# Reading a Helical Interface: A Minibinder on a Nucleotidyltransferase Domain

## The surface being covered

The target was a nucleotidyltransferase domain-containing protein from the bacterium *Salinibacter ruber*. The binder, a minibinder of 67 residues, covered a surface with three kinds of character. One target helix presented small residues (S66, A67, A70) beside Y73 and the positively charged R74. Next to it, a strand offered acidic D90 followed by the greasy L91, L92 and V93. Around these lay loop residues, among them acidic D50, basic R105 and aromatic F109.

Every complex described here was modelled, and every binding outcome was predicted from those models; nothing was measured in a laboratory.

Target sequence: MTVSATNRSKTPPDTSQFARRIIKRLRGIGVRKIILFGSQVWGEPHSDSDLDVLVVLGDSEDPRTSAEKAALYRRVSRPLRDLQREWPLDLLVHSEGMHRNFRARDSAFVRKVLDEGKVIYDASD

Starting binder sequence: MTPEEKKAIKKYDLKGLRKAMKKFYELPEQRFHYDQQIAFWKQEMKDNGFPDEEIEREAKKIEKDVS

Most of the starting contacts came from the binder's second helix. Y34 and Q37 reached D90, Q37 also hydrogen-bonded to the backbone of L91, and F40 packed against A70, Y73 and R74. Further along, E44 and D47 formed salt bridges with R74. The first helix contributed K19, paired with D50, and the loop between the helices placed Q30 against F109. This was the first working design, and each candidate below was compared with the working design of its moment.

## The arginine patch and the edge of helix 1

The first candidate carried E44W. In the working design, the binder's E44 sat on helix 2 and made a salt bridge with the target's R74. All told, the E44W variant was predicted to bind the target more weakly, so the working design stood. The new W44 packed on R81 instead, and a salt bridge appeared elsewhere between the binder's D35 and the target's K69. The likely reason is charge: tryptophan cannot pair ionically with arginine, and this patch holds several arginines.

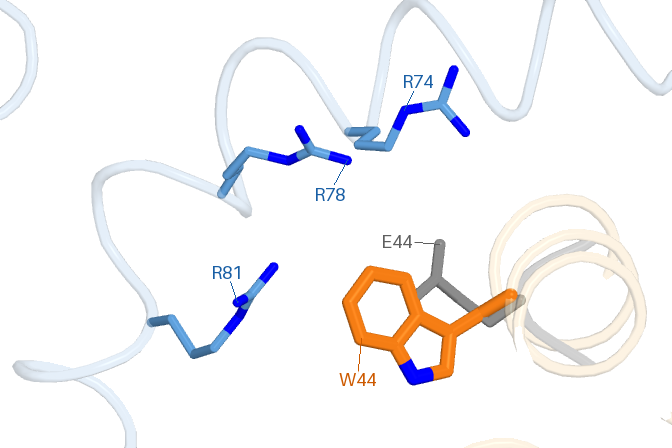
Close-up of E44W with target residues R74, R78 and R81; the old side chain is gray, the new one orange and the target's residues blue. Here and below, any dashes link polar atoms that lie close in one sampled model; the text goes by what most predictions agree on, which may be fewer bonds.

The next candidate carried K23Y, on helix 1. K23 only grazed the target's D90. The binder carrying K23Y was predicted to match the working design in binding the target, and it was not carried forward. Y23 made no lasting contact with the target, while the D35 to K69 salt bridge appeared here too. Presumably there was little at this position to lose.

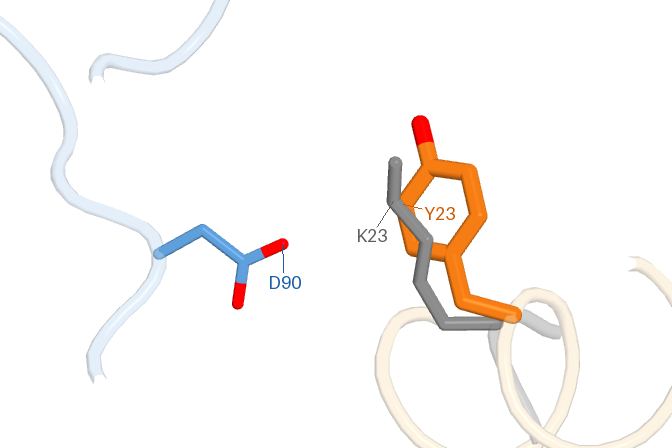
Close-up of K23Y with target residue D90.

## The center of helix 2 and the connecting loop

Three mutations came together in the next candidate: Y34N+Q37F+F40A. Y34 packed on D90 and hydrogen-bonded to it. Q37 packed on Y73 and hydrogen-bonded to both D90 and the backbone of L91. F40 lay against A70, Y73 and R74. Binding was evaluated computationally for Y34N+Q37F+F40A, which was predicted to hurt binding severely, and the candidate was dropped. The model gave no reliable placement for the new side chains, so their contacts cannot be read. The trio removed polar groups and aromatic bulk at once, and the loss cannot be assigned to any one change.

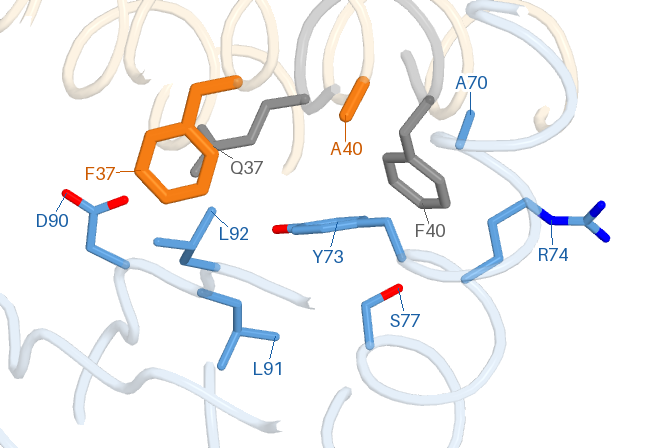
Close-up of Q37F and F40A with target residues A70, Y73, R74, S77, D90, L91 and L92.

Attention then moved to the loop, with Q30E. Q30 packed on the target's F109. Affinity of the binder for the target following Q30E, with the working design as reference, was predicted to increase, and Q30E joined the working design. E30 kept its packing on F109 and added a salt bridge with R105, a natural match of opposite charges that may explain the gain. Nearby, the backbone of E29 hydrogen-bonded to R105, F32 packed on M98, and D35 paired with K69. In exchange, Y34 lost its contacts with D90, and Q36 no longer packed on V93.

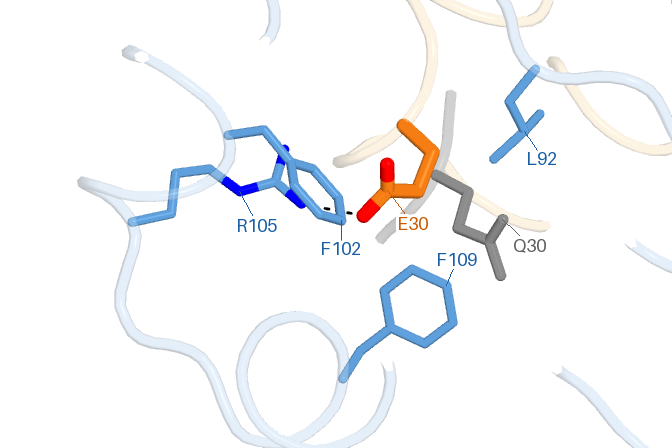
Close-up of Q30E with target residues L92, F102, R105 and F109.

## Polar and charged positions along helix 2

The following candidate joined Q37R+E44L. In the new working design, Q37 packed on Y73 and hydrogen-bonded to the backbone of L91, while E44 made salt bridges with R74, R78 and R81. Grafting Q37R+E44L onto the working design was predicted to loosen its grip on the target greatly, and the pair was rejected. R37 retained both of the old contacts and gained a salt bridge with D90, but L44 had no steady partner. Losing the negative charge at 44 is therefore a plausible contributor, though the pairing leaves the share of each mutation open.

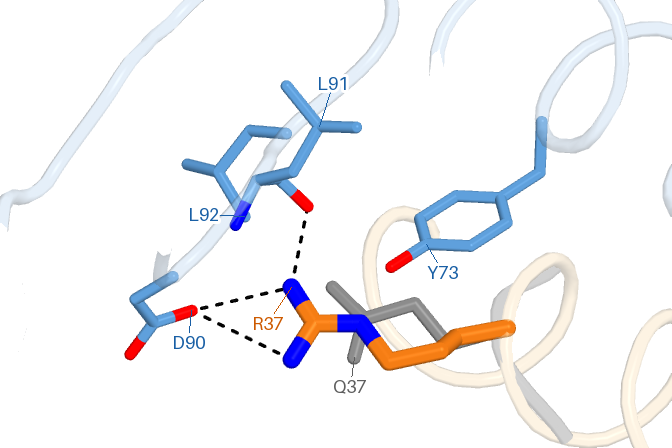
Close-up of Q37R with target residues Y73, D90, L91 and L92.

Next came A39S+F40Q. A39 packed on S66 and A70; its neighbor F40 packed on A70, Y73 and R74. All told, the A39S+F40Q variant was predicted to bind the target far more weakly, leaving the working design as it was. No dependable model of the new contacts was available. Replacing a large aromatic ring with a polar chain may have cost packing at 40, but the effect of A39S was not separated from it.

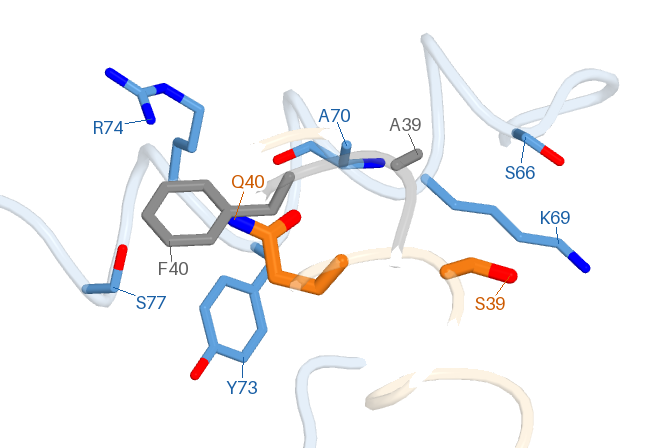
Close-up of F40Q and A39S with target residues S66, K69, A70, Y73, R74 and S77.

## The strand-facing side of helix 2

The next candidate carried H33R+Q36M. H33 packed on L92 and F102 and hydrogen-bonded to H94. Q36 packed on K69 and Y73 and hydrogen-bonded to the backbone of V93. The binder carrying H33R+Q36M was predicted to outperform the working design in binding the target, and both mutations were adopted. R33 now formed salt bridges with D52 and D90, hydrogen-bonded to the backbone of D90, and packed on F37 and L92. M36 packed on K69, Y73 and M98. Y34 and Q37 regained their contacts with D90, whereas E30 lost its salt bridge with R105 and A39 its packing on A70. Positive charge near two aspartates and a greasy chain near M98 both look suitable, but the pair was scored only as a pair.

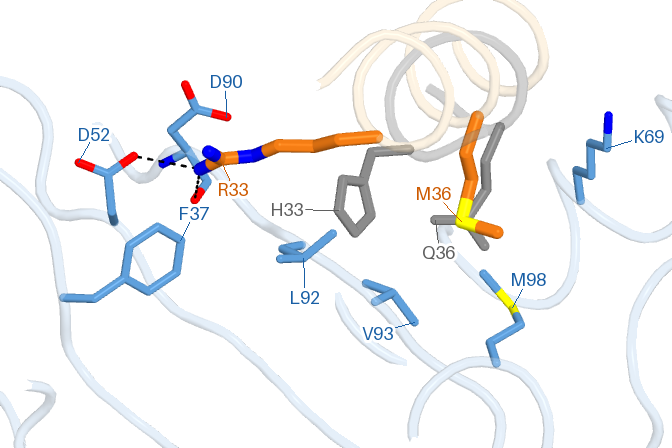
Close-up of Q36M and H33R with target residues F37, D52, K69, D90, L92, V93 and M98.

## The loop and helix 2 together

Another triple followed: E29D+E30G+Q37M. E29 made only slight contact with R105, E30 packed on F109, and Q37 held Y73, D90 and the backbone of L91. Binding was evaluated computationally for E29D+E30G+Q37M, which was predicted to hurt binding severely, and none of the three was kept. The new contacts could not be modelled with confidence. Glycine has no side chain to pack on F109, and methionine cannot replace glutamine's hydrogen bonds, so either change could have contributed.

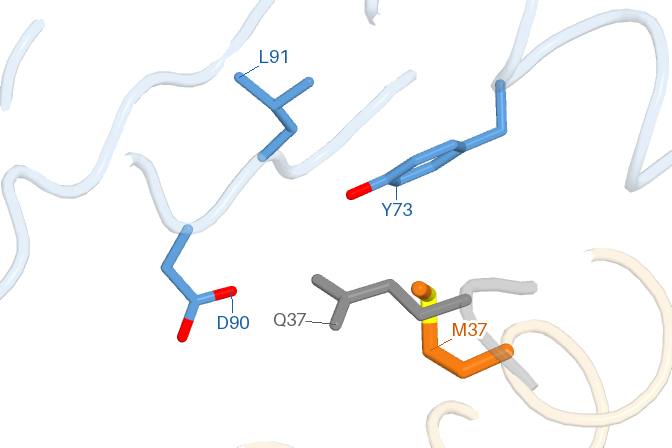
Close-up of Q37M, laid onto the earlier design's pose, with target residues Y73, D90 and L91.

The next candidate carried M21L+F32Q. M21, on helix 1, had no steady contact with the target, and F32 touched H94 and R105 only lightly. Affinity of the binder for the target following M21L+F32Q, with the working design as reference, was predicted to decrease sharply, so the pair was set aside. Neither L21 nor Q32 held a target residue. Elsewhere, R33 lost its salt bridge with D52, its packing on F37 and its hydrogen bond to the backbone of D90. It packed on F109 instead, K23 paired with D90, and M36 packed on V93. The weakened hold of R33 may be part of the answer, but these contacts do not clearly account for so large a loss.

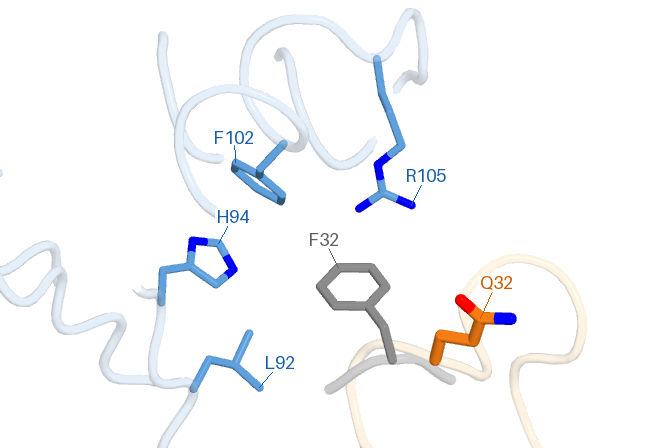
Close-up of F32Q with target residues L92, H94, F102 and R105.

## Y73, D90 and the small-residue groove

Q37K+Q43I came next. Q37 packed on Y73 and hydrogen-bonded to D90 and the backbone of L91; Q43 packed on A70. Grafting Q37K+Q43I onto the working design was predicted to loosen its grip on the target greatly, and the working design was unchanged. K37 kept Y73 and formed a salt bridge with D90, but the hydrogen bond to L91's backbone was gone, as was R33's to the backbone of D90. I43 packed on A67 and A70. One reading is that a charge at 37 does not make up for glutamine's lost hydrogen bond, although Q43I may also have contributed.

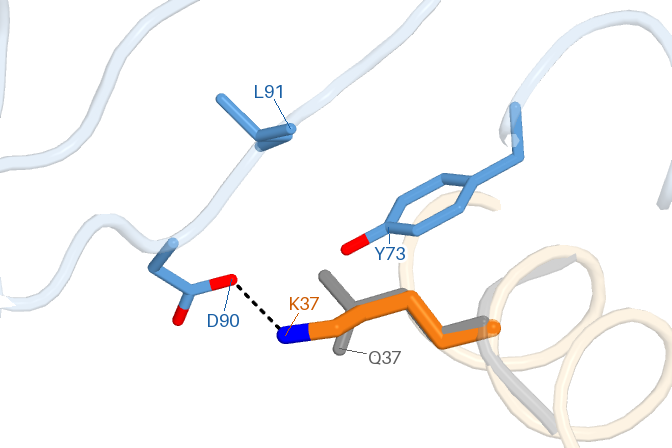
Close-up of Q37K with target residues Y73, D90 and L91.

A further candidate combined F32L+F40L+D47Y. F32 lightly touched H94 and R105, F40 packed on Y73 and R74, and D47 made a salt bridge with R74. All told, the F32L+F40L+D47Y variant was predicted to bind the target far more weakly, and it was discarded. Its contacts could not be modelled reliably. The mutations removed two aromatic rings and one negative charge, and their separate costs remain unknown.

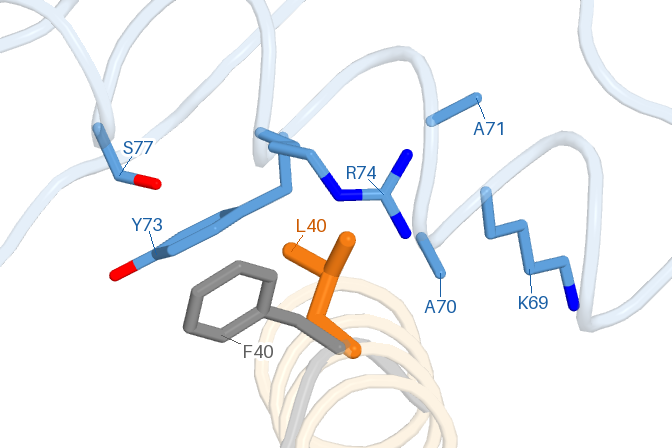
Close-up of F40L, laid onto the earlier design's pose, with target residues K69, A70, A71, Y73, R74 and S77.

## Single changes at the loop, the groove and the strand

E30K changed one loop residue, which packed on F109. The binder carrying E30K was predicted to underperform the working design by a wide margin, and E30 was retained. K30 made no steady contact with the target, and R33 lost its hydrogen bond to the backbone of D90. A positive charge in the neighborhood of R105 was probably unwelcome.

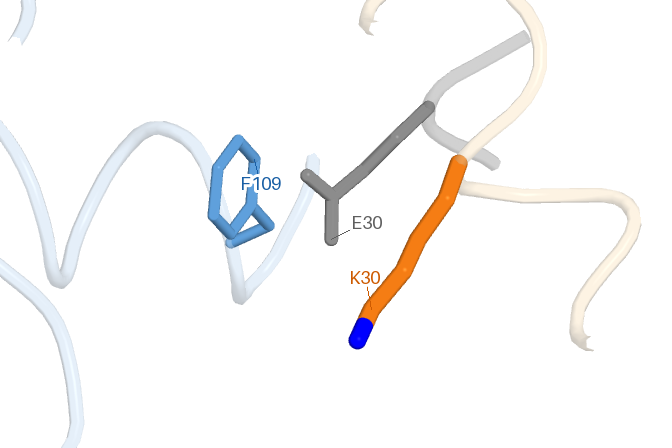
Close-up of E30K with target residue F109.

F40I tested the groove alone. F40 packed on Y73 and R74. Binding was evaluated computationally for F40I, which was predicted to hurt binding severely, and F40 stayed. I40 still packed on K69, A70 and Y73, but contact with R74 was lost. Q43 gained S66 and A67, while D35 lost K69, M36 lost Y73, and Q37 lost its hydrogen bond to D90. Isoleucine is smaller than phenylalanine and has no aromatic ring, which may be why it filled this place poorly.

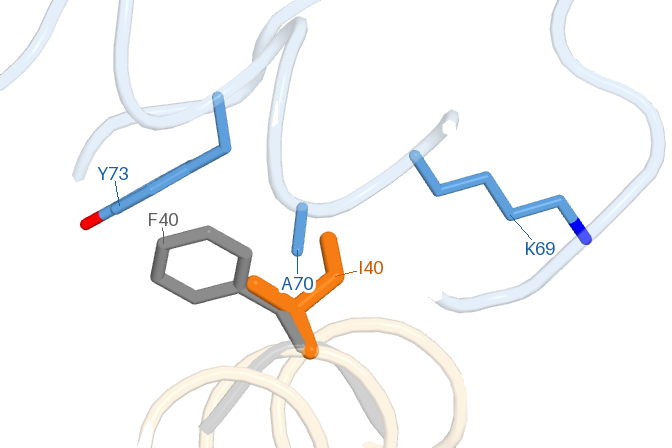
Close-up of F40I, with the old binder laid onto the new pose, and target residues K69, A70 and Y73.

R33N addressed the strand-facing position. R33 made salt bridges with D52 and D90, hydrogen-bonded to the backbone of D90, and packed on F37 and L92. Affinity of the binder for the target following R33N, with the working design as reference, was predicted to be maintained, and R33 was left in place. N33 packed on L92 and hydrogen-bonded to H94. K23 now paired with D90, E30 with R105, and F32 packed on H94, while Y34 lost D90. The new contacts may have offset the lost ones.

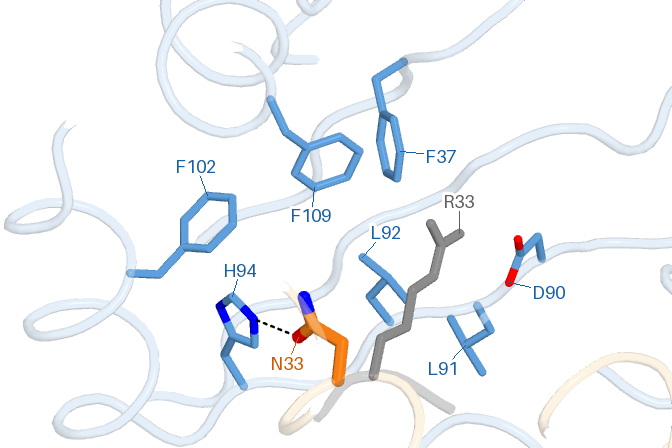
Close-up of R33N with target residues F37, D90, L91, L92, H94, F102 and F109.

## The loop and the start of helix 2

The next candidate was M21L+E30Q+F32Q. M21 had no steady target contact, E30 packed on F109, and F32 brushed H94 and R105. Grafting M21L+E30Q+F32Q onto the working design was predicted to improve its grip on the target, and all three mutations were carried forward. Q30 kept F109, Q32 packed on M98, and L21 remained without a target contact. M21L+F32Q had fared far worse with E30 in place, so the residue at 30 evidently mattered to this combination. The contacts do not show why.

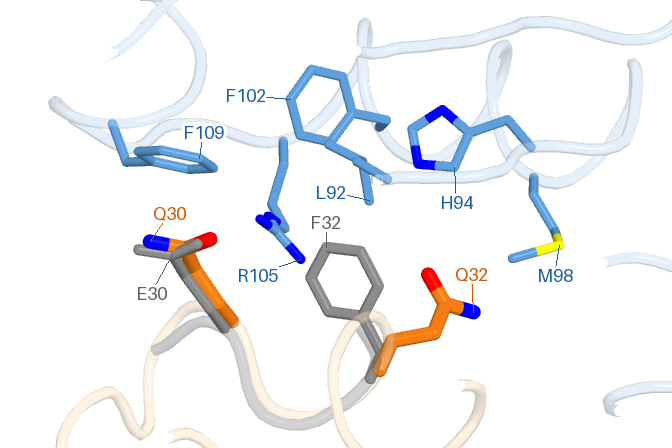
Close-up of F32Q and E30Q with target residues L92, H94, M98, F102, R105 and F109.

Y34H+M36L was then applied to helix 2. Y34 packed on and hydrogen-bonded to D90, and M36 packed on K69, L72, Y73, V93 and M98. All told, the Y34H+M36L variant was predicted to bind the target far more weakly, and the working design was kept. No trustworthy contacts could be modelled for the new residues. Both replaced side chains had been well engaged, but the two effects were not separated.

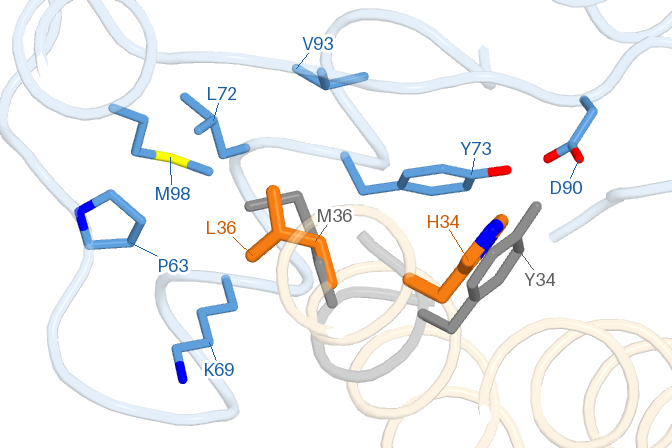
Close-up of M36L and Y34H with target residues P63, K69, L72, Y73, D90, V93 and M98.

## The best design and what the target wants

The best design overall was the one carrying M21L, F32Q, H33R and Q36M relative to the start, with Q30 restored. It was predicted to bind far more strongly than the starting binder.

Final binder sequence: MTPEEKKAIKKYDLKGLRKALKKFYELPEQRQRYDMQIAFWKQEMKDNGFPDEEIEREAKKIEKDVS

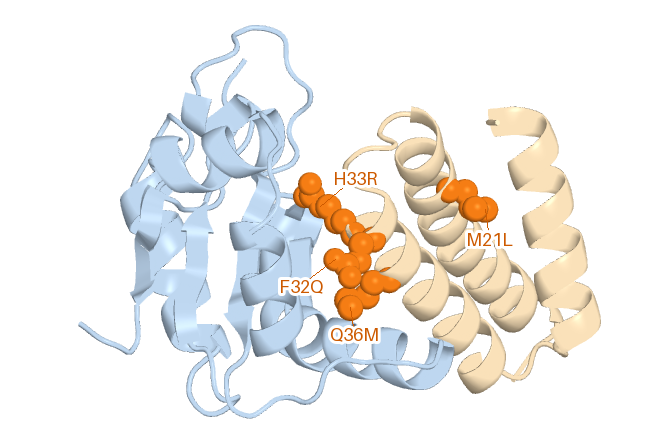
The whole final complex, with the target pale blue, the binder pale orange, and side chains that differ from the start shown as orange spheres.

The predictions favor a binder whose second helix carries most of the interface. Position 40 wants phenylalanine against Y73 and R74: isoleucine alone was far worse, and alanine, glutamine and leucine each appeared in candidates that failed badly. Position 44 wants a negative charge facing the arginines, since tryptophan alone weakened predicted binding and leucine did so in a pair.

Position 37 appears to want a neutral, polar glutamine for Y73, D90 and the backbone of L91. Phenylalanine, arginine, methionine and lysine all accompanied large losses, though always with other mutations. Tyrosine at 34 and methionine at 36 are likewise supported only by combined changes. Arginine at 33 suits the nearby aspartates, yet asparagine was predicted to do as well, so that charge is not essential.

In the loop, position 30 should pack on F109 without carrying a positive charge. Glutamine and glutamate each served in a working design, and the better choice depended on the surrounding residues, as did the value of glutamine at 32. Position 23 tolerated change. K19 with D50 and D35 with K69 are sensible charge pairs, but neither binder residue was varied. The main things to avoid are lysine at 30, a smaller or polar replacement for F40, and loss of the acid at 44.